Student: The target is 30S ribosomal protein S3ae from Candidatus Altarchaeota, possibly just one domain of it, and the binder is a 90-residue minibinder.

Target sequence: MAKKTVTSWKSKKLYILQAPDNFDKKEIGTTLSADPEKLAGRTVQVSLGDLMNDRSKNYLNLRFEVYDVKGDKALTRFKKFFIPTGYLRSKVRKKTLKIDYGREMEVEGDMMRFKIMVLSRHKVSEVQKADIKKSITRILEKHTDSRDKVLQAALFGKLGTEIYKDIKKICPVTRVEVYQIEMLR

Starting design: SREEEKRRRIRRLYRDMRGLIQEFREEEGADPSAEVVEFLFAMLAEFKGEARFYTEEDLARVLKRILRENGLDVPDEEIRRWVREAKAAA

Folding the sequences together gives this model.
Amino acid sequence: MAKKTVTSWKSKKLYILQAPDNFDKKEIGTTLSADPEKLAGRTVQVSLGDLMNDRSKNYLNLRFEVYDVKGDKALTRFKKFFIPTGYLRSKVRKKTLKIDYGREMEVEGDMMRFKIMVLSRHKVSEVQKADIKKSITRILEKHTDSRDKVLQAALFGKLGTEIYKDIKKICPVTRVEVYQIEMLR
Amino acid sequence: SREEEKRRRIRRLYRDMRGLIQEFREEEGADPSAEVVEFLFAMLAEFKGEARFYTEEDLARVLKRILRENGLDVPDEEIRRWVREAKAAA
Repeated sequence: MAKKTVTSWKSKKLYILQAPDNFDKKEIGTTLSADPEKLAGRTVQVSLGDLMNDRSKNYLNLRFEVYDVKGDKALTRFKKFFIPTGYLRSKVRKKTLKIDYGREMEVEGDMMRFKIMVLSRHKVSEVQKADIKKSITRILEKHTDSRDKVLQAALFGKLGTEIYKDIKKICPVTRVEVYQIEMLR
Repeated sequence: SREEEKRRRIRRLYRDMRGLIQEFREEEGADPSAEVVEFLFAMLAEFKGEARFYTEEDLARVLKRILRENGLDVPDEEIRRWVREAKAAA
């Protein structure tokens, strides 16, 4: 059984999984296939820390999807980023109110889903929650002209900071986290 | 620094091995044998042509960690043989 399995794999060829241009086309993994046409649709996950050689960013996970093959390179596009649930829970202290916000919107012709979490140590009225969500929506609508720019703003904390500065006018908040962006379809 | 770059290369090798082993599990529906791990390692080492930049000690350490994570008990001398064969092929 083991020898038969190795024999079937000897016909496979290695391909380098390559990140998109906005991640400097960095090598993010390898994959095996006997047929390069079967590579499309494969996904790979890598931490932002690995991409940037910065361990402080290891909590951010990125998923890329193969869309094309050129030579020994499997070209990928951004599919999703997320912060693991365990990491997010480590930032939540006792008696912390959590407001979850989710929105699907079109950015540069592509549908993207945003997930954002607002943490407050104080009770937040239903009117304040509604105002918070309206503020987040207004800010996200300013970011519809470039997928790469809004993704970079989220990954490097600018989007969360922008939201935080606006929301703190409504009520005291401890933290705003853009914890997931997903390309739909 | 040269030490940081060496550590990055070792981390990439380890990442790539884990990735290929996961692909094996998904496609075959089974855990890899020691023979499968040896084959994937040899294939990866040949493909990158970087085996000459790693010491035998570094490669053996990566392999031993991979084998342990997969519940495989391979004698150290056999692991070093795999490493020497891979470096000779590069």

How does this design sit?

Tutor: Every structure and ranking here is computed, not measured. The binder presents its first two helices and a following loop. Its Phe24, Phe39 and Leu40 gather around the target's helical Trp9, while its Leu20, Met43 and Phe47 cover a strand surface formed by the target's Leu14, Ile16 and Leu32. Polar side chains along the binder's first helix add hydrogen bonds and salt bridges.

Student: What does Arg8His do in that first helix?

Tutor: It ranks about the same as the start. The binder's Arg8 lies against the target's Asn53 and hydrogen-bonds to it. The shorter histidine keeps the contact without the bond. A salt bridge from the binder's Glu23 to the target's Arg42 also disappears, apparently at little cost.

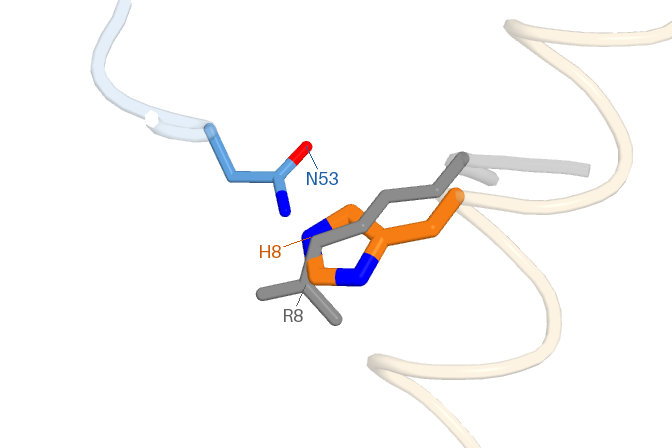
Arg8His beside the target's Asn53, with the old side chain gray, the new one orange and target residues blue. Dashes in these pictures mark polar contacts in a single prediction; only those that persist from model to model count as bonds in the text.

Student: And Arg8Val?

Tutor: The ranking hardly moves. Valine only grazes the target's Asn53, and the Glu23 bridge is again absent. The binder's Arg11 now hydrogen-bonds to Asn53, which may compensate.

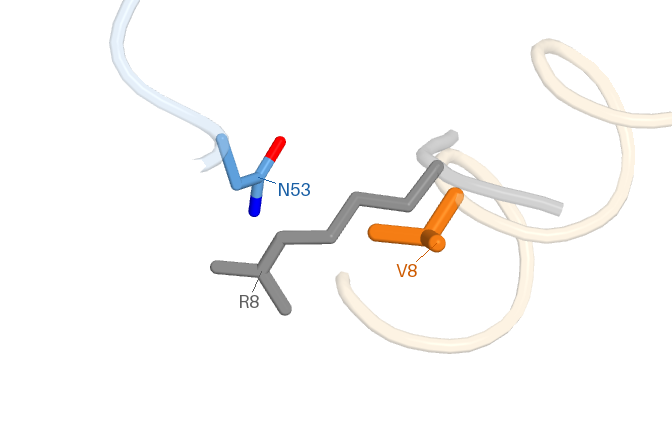
Arg8Val with the target's Asn53.

Student: How does Phe39Trp fare in the second helix?

Tutor: It ranks level with the start. Like phenylalanine, tryptophan rests against the target's Trp9 and Lys10. The binder's Val36 gains contact with the target's Val6, but its Leu40 leaves Trp9 and its Glu23 bridge goes. The larger ring seems to reshuffle the packing without improving it.

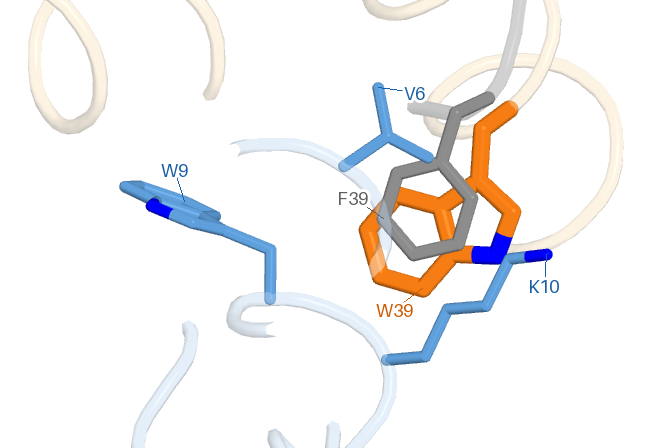
Phe39Trp with the target's Val6, Trp9 and Lys10.

Student: What about Arg8Leu?

Tutor: Again there is no real change in rank. Leucine makes no lasting contact with the target, and the binder's Arg11 takes over the hydrogen bond to the target's Asn53. Position 8 looks dispensable for predicted binding.

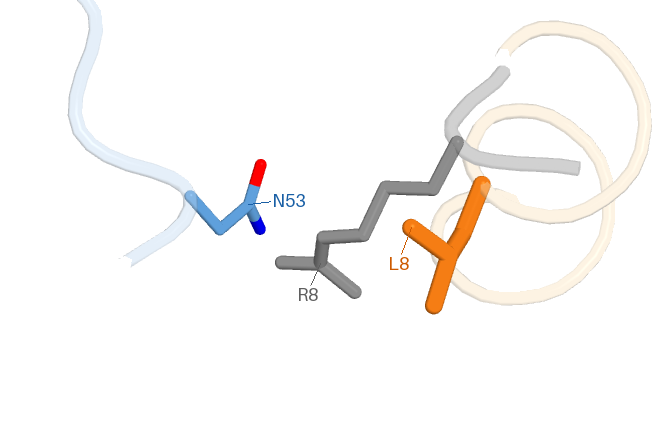
Arg8Leu with the target's Asn53.

Student: What happens with Glu27Pro?

Tutor: That ranks far worse, and the binder cannot be placed with confidence. Its Glu27, in the first helix, leans on the target's Trp9 and forms a salt bridge with the target's Lys12. Proline removes the charge and lacks the backbone NH that helical hydrogen bonding needs. Either lost contacts or a distorted helix could be responsible.

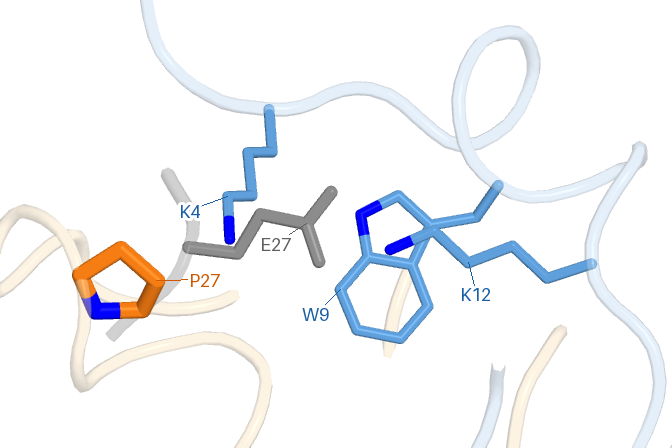
Glu27Pro with the target's Lys4, Trp9 and Lys12.

Student: And Phe47Met, in the loop after the second helix?

Tutor: It ranks much like the start, which remains the current lead. Phenylalanine covers the target's Leu14 and Ile16, whereas methionine reaches only Leu14, and the Glu23 bridge drops out. A flexible hydrophobic side chain is apparently enough here.

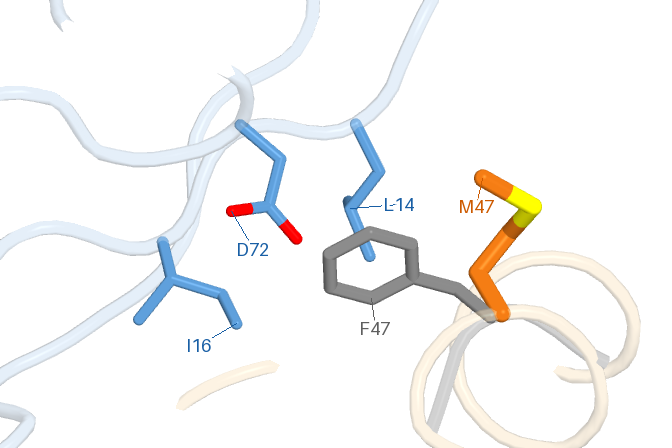
Phe47Met with the target's Leu14, Ile16 and Asp72.

Student: What comes of the binder's Leu72Ile?

Tutor: This variant ranks better and becomes the current lead. Neither side chain at this loop position keeps any contact with the target. Elsewhere, the binder's Leu20 loses the target's Leu14, and its Glu23 loses the bridge to Arg42. The contacts don't explain the gain, though isoleucine might subtly alter the binder's own packing.

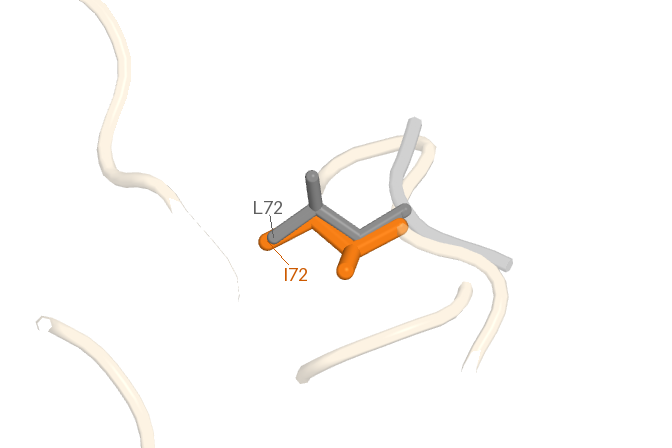
Leu72Ile, with no target residue near enough to be drawn.

Student: With Ile72 in place, what does Ser33Val do?

Tutor: It ranks about even with the current lead and is not kept. In the loop between the binder's first two helices, serine brushes the target's Ala2, while valine brushes its Met1. The binder adopts a different pose, so this is more than a local swap, but neither residue offers much contact.

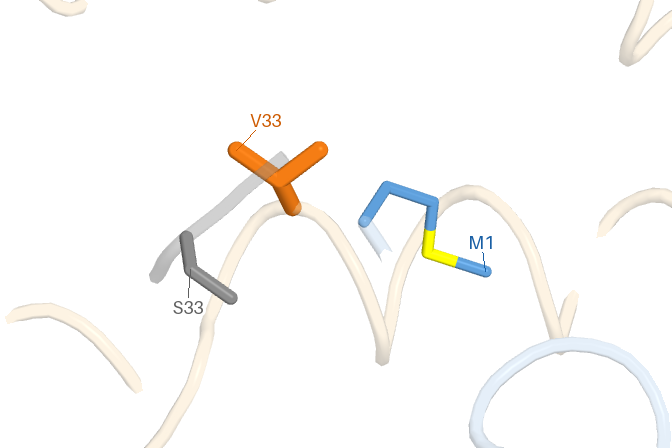
Ser33Val with the target's Met1, the old binder laid onto the new pose.

Student: How about Asp16Asn, in the first helix?

Tutor: It ranks better, so the current lead now carries Leu72Ile + Asp16Asn. The binder's Asp16 rests on the target's Thr30, but puts its negative charge near the target's Glu27. Asparagine is similar in size, neutral and able to donate a hydrogen bond. It keeps the Thr30 contact and bonds to that glutamate, so turning repulsion into attraction probably explains the gain. The binder's Arg15 also picks up a salt bridge with the target's Asp50.

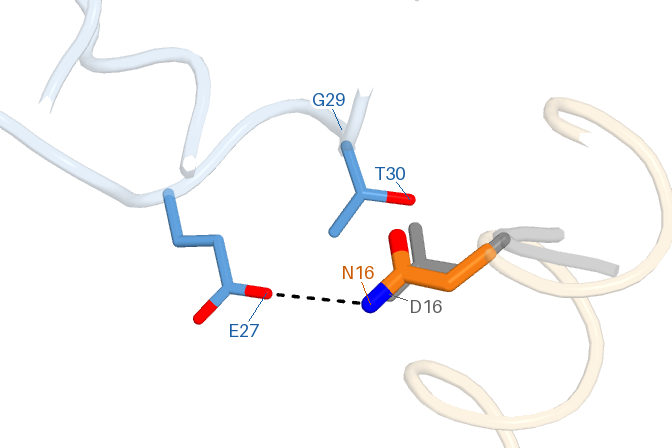
Asp16Asn with the target's Glu27, Gly29 and Thr30.

Student: And the binder's Ala30Arg?

Tutor: The rank is essentially unchanged, so alanine stays. From its loop, alanine has no sustained contact with the target, while arginine reaches the target's Thr5, lying against it and forming a hydrogen bond. Restraining such a flexible side chain may cost about what the bond provides.

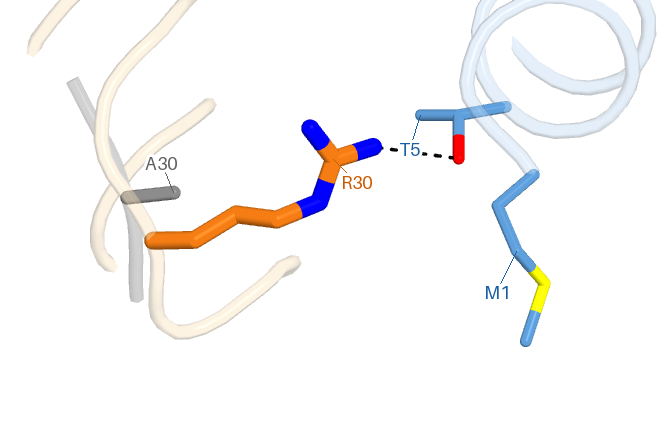
Ala30Arg with the target's Met1 and Thr5.

Student: What about Glu35Leu + Met43Phe + Leu44Met, all in the second helix?

Tutor: Together they rank far worse, with no reliable placement on the target. In the current lead, Glu35 meets the target's Lys3 and Val6, Met43 its Leu14, and Leu44 its Leu14 and Thr30. Reshaping neighbouring side chains over Leu14 could spoil the fit, as could losing an acid near Lys3. No single substitution can be blamed.

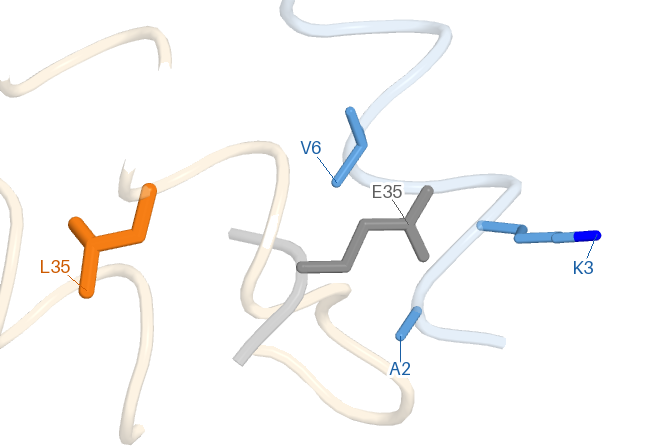
Glu35Leu with the target's Ala2, Lys3 and Val6, the variant laid onto the earlier design's pose.

Student: And Leu20Met + Ser33Ala + Phe47Tyr?

Tutor: This combination ranks far worse than the current lead, and its pose is too uncertain to read. Beforehand, the binder's Leu20 sits against the target's Thr31 and Leu32, Ser33 skims its Ala2, and Phe47 meets its Leu14, Ile16 and Asp72. Methionine may fit less snugly than leucine, or tyrosine's hydroxyl may be awkward to accommodate, but these possibilities cannot be separated.

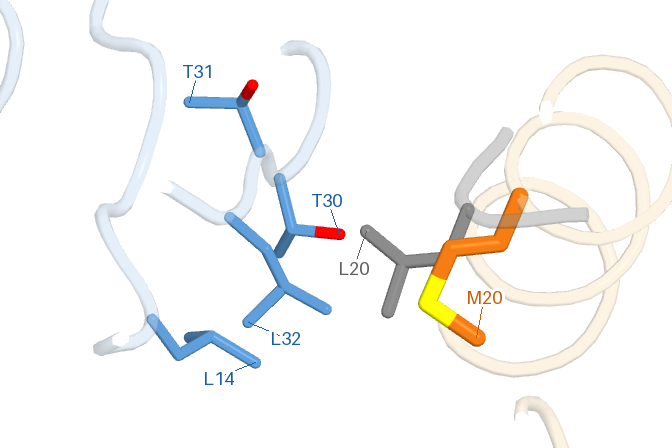
Leu20Met with the target's Leu14, Thr30, Thr31 and Leu32, the variant laid onto the earlier design's pose.

Student: What does Glu23Ser do?

Tutor: It ranks worse. In the current lead, the binder's Glu23 lies along the target's Thr31, hydrogen-bonds to it and to the backbone of Leu32, and again bridges to Arg42. Serine is too short, making only glancing contact with the target's Trp9 and Thr31. Since the bridge vanishes in other variants without penalty, the lost hydrogen bonds and packing are the likelier cause.

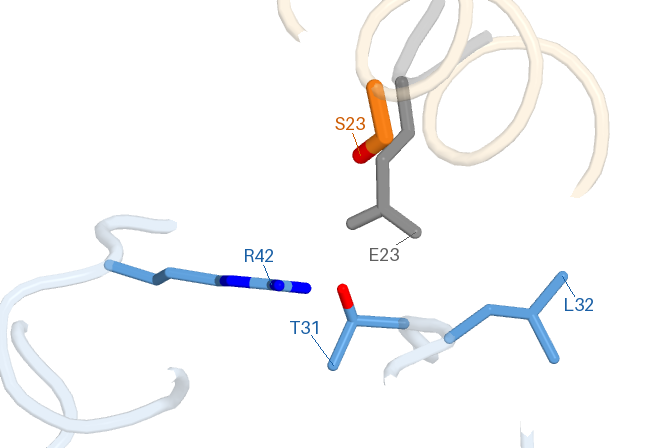
Glu23Ser with the target's Thr31, Leu32 and Arg42.

Student: How does Arg8Lys compare?

Tutor: It ranks alongside the current lead and is not adopted. The binder's Arg8 now only skims the target's Asn53, and lysine settles more fully against it. As with the other replacements here, that contact seems to matter little.

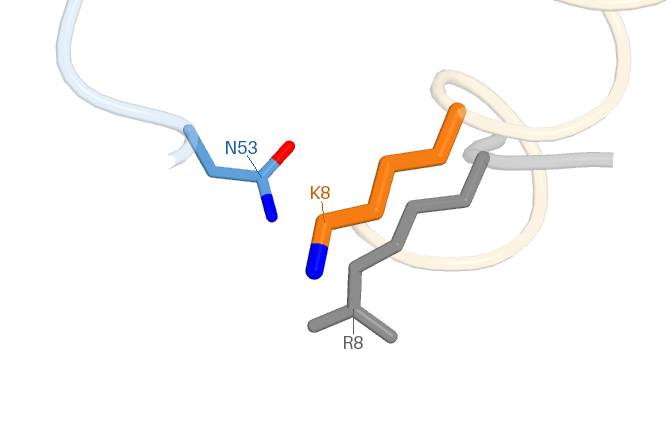
Arg8Lys with the target's Asn53.

Student: What about Glu23Gln + Ala30Arg + Phe39Val?

Tutor: The variant ranks better, and all three substitutions enter the current lead. Glutamine has glutamate's reach and keeps the hydrogen bonds to the target's Thr31 and Leu32 backbone. It gives up the Arg42 bridge and now nestles against the target's Trp9 and Leu32. The binder's Arg30 hydrogen-bonds to the target's Thr5.

Where Phe39 spans the target's Val6, Trp9 and Lys10, the smaller valine touches only Lys10. The binder's Met43 shifts from the target's Leu14 to its Lys10 and Leu32, perhaps using the freed room. Ala30Arg alone makes no appreciable difference and the others are not tested alone, so the credit belongs to the combination.

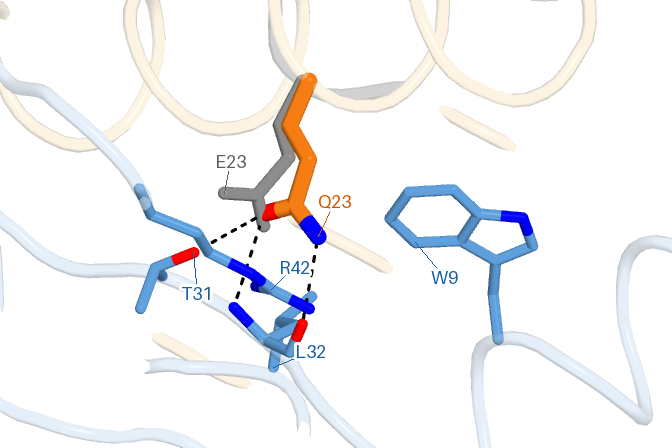
Glu23Gln with the target's Trp9, Thr31, Leu32 and Arg42.

Student: And Phe24Val, in the first helix?

Tutor: It ranks about the same, so phenylalanine stays. The ring contacts the target's Thr5 and Trp9, while valine retains only Trp9. The binder also loses the bridge from its Glu27 to Lys12, and the contacts of its Leu40 with Trp9 and Met43 with Lys10. The contacts don't explain why this costs so little, but it suggests that losing the Lys12 bridge is not the whole story for Glu27Pro.

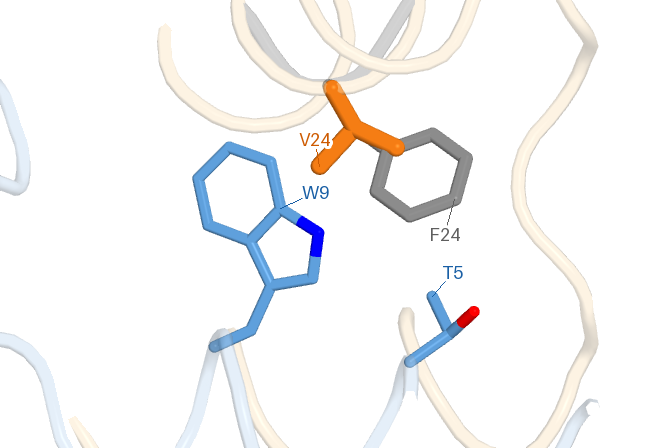
Phe24Val with the target's Thr5 and Trp9.

Student: Which design comes out best overall?

Tutor: The one carrying Asp16Asn + Glu23Gln + Ala30Arg + Phe39Val + Leu72Ile. It ranks far better than the start, and its interface is predicted with confidence.

Final design: SREEEKRRRIRRLYRNMRGLIQQFREEEGRDPSAEVVEVLFAMLAEFKGEARFYTEEDLARVLKRILRENGIDVPDEEIRRWVREAKAAA

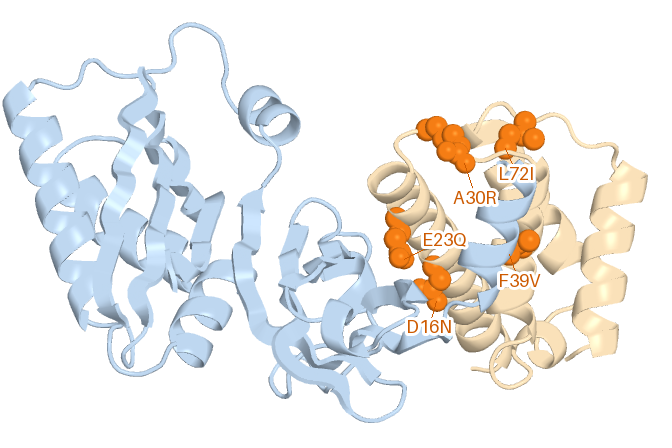
The whole final complex, with the target pale blue, the binder pale orange and side chains that differ from the start as orange spheres.

Student: So what does this target want from a binder?

Tutor: The predictions favor hydrophobic cover with well-placed polar groups beside it. The binder's Phe24 and Leu40, joined by Gln23, Glu27 and Glu28, surround the target's Trp9. Its Leu20, Met43, Leu44 and Phe47 cover the strand surface around the target's Leu14, Ile16 and Leu32. Aromatic rings seem optional, since binder positions 24 and 39 tolerate valine and position 47 tolerates methionine, each in a separate variant.

At binder position 16, they favor a neutral hydrogen-bond donor facing the target's Glu27. Position 23 appears to need a polar side chain long enough to reach the target's Thr31 and Leu32 backbone, with or without a charge. Isoleucine is favored at binder position 72 for unclear reasons, while position 8 accepts every residue tried.

They argue against an acid at binder position 16, a side chain as short as serine at 23, and proline at 27. They also disfavor both combinations that reshape the hydrophobic cover over the target's strands, so changes there are best examined one at a time.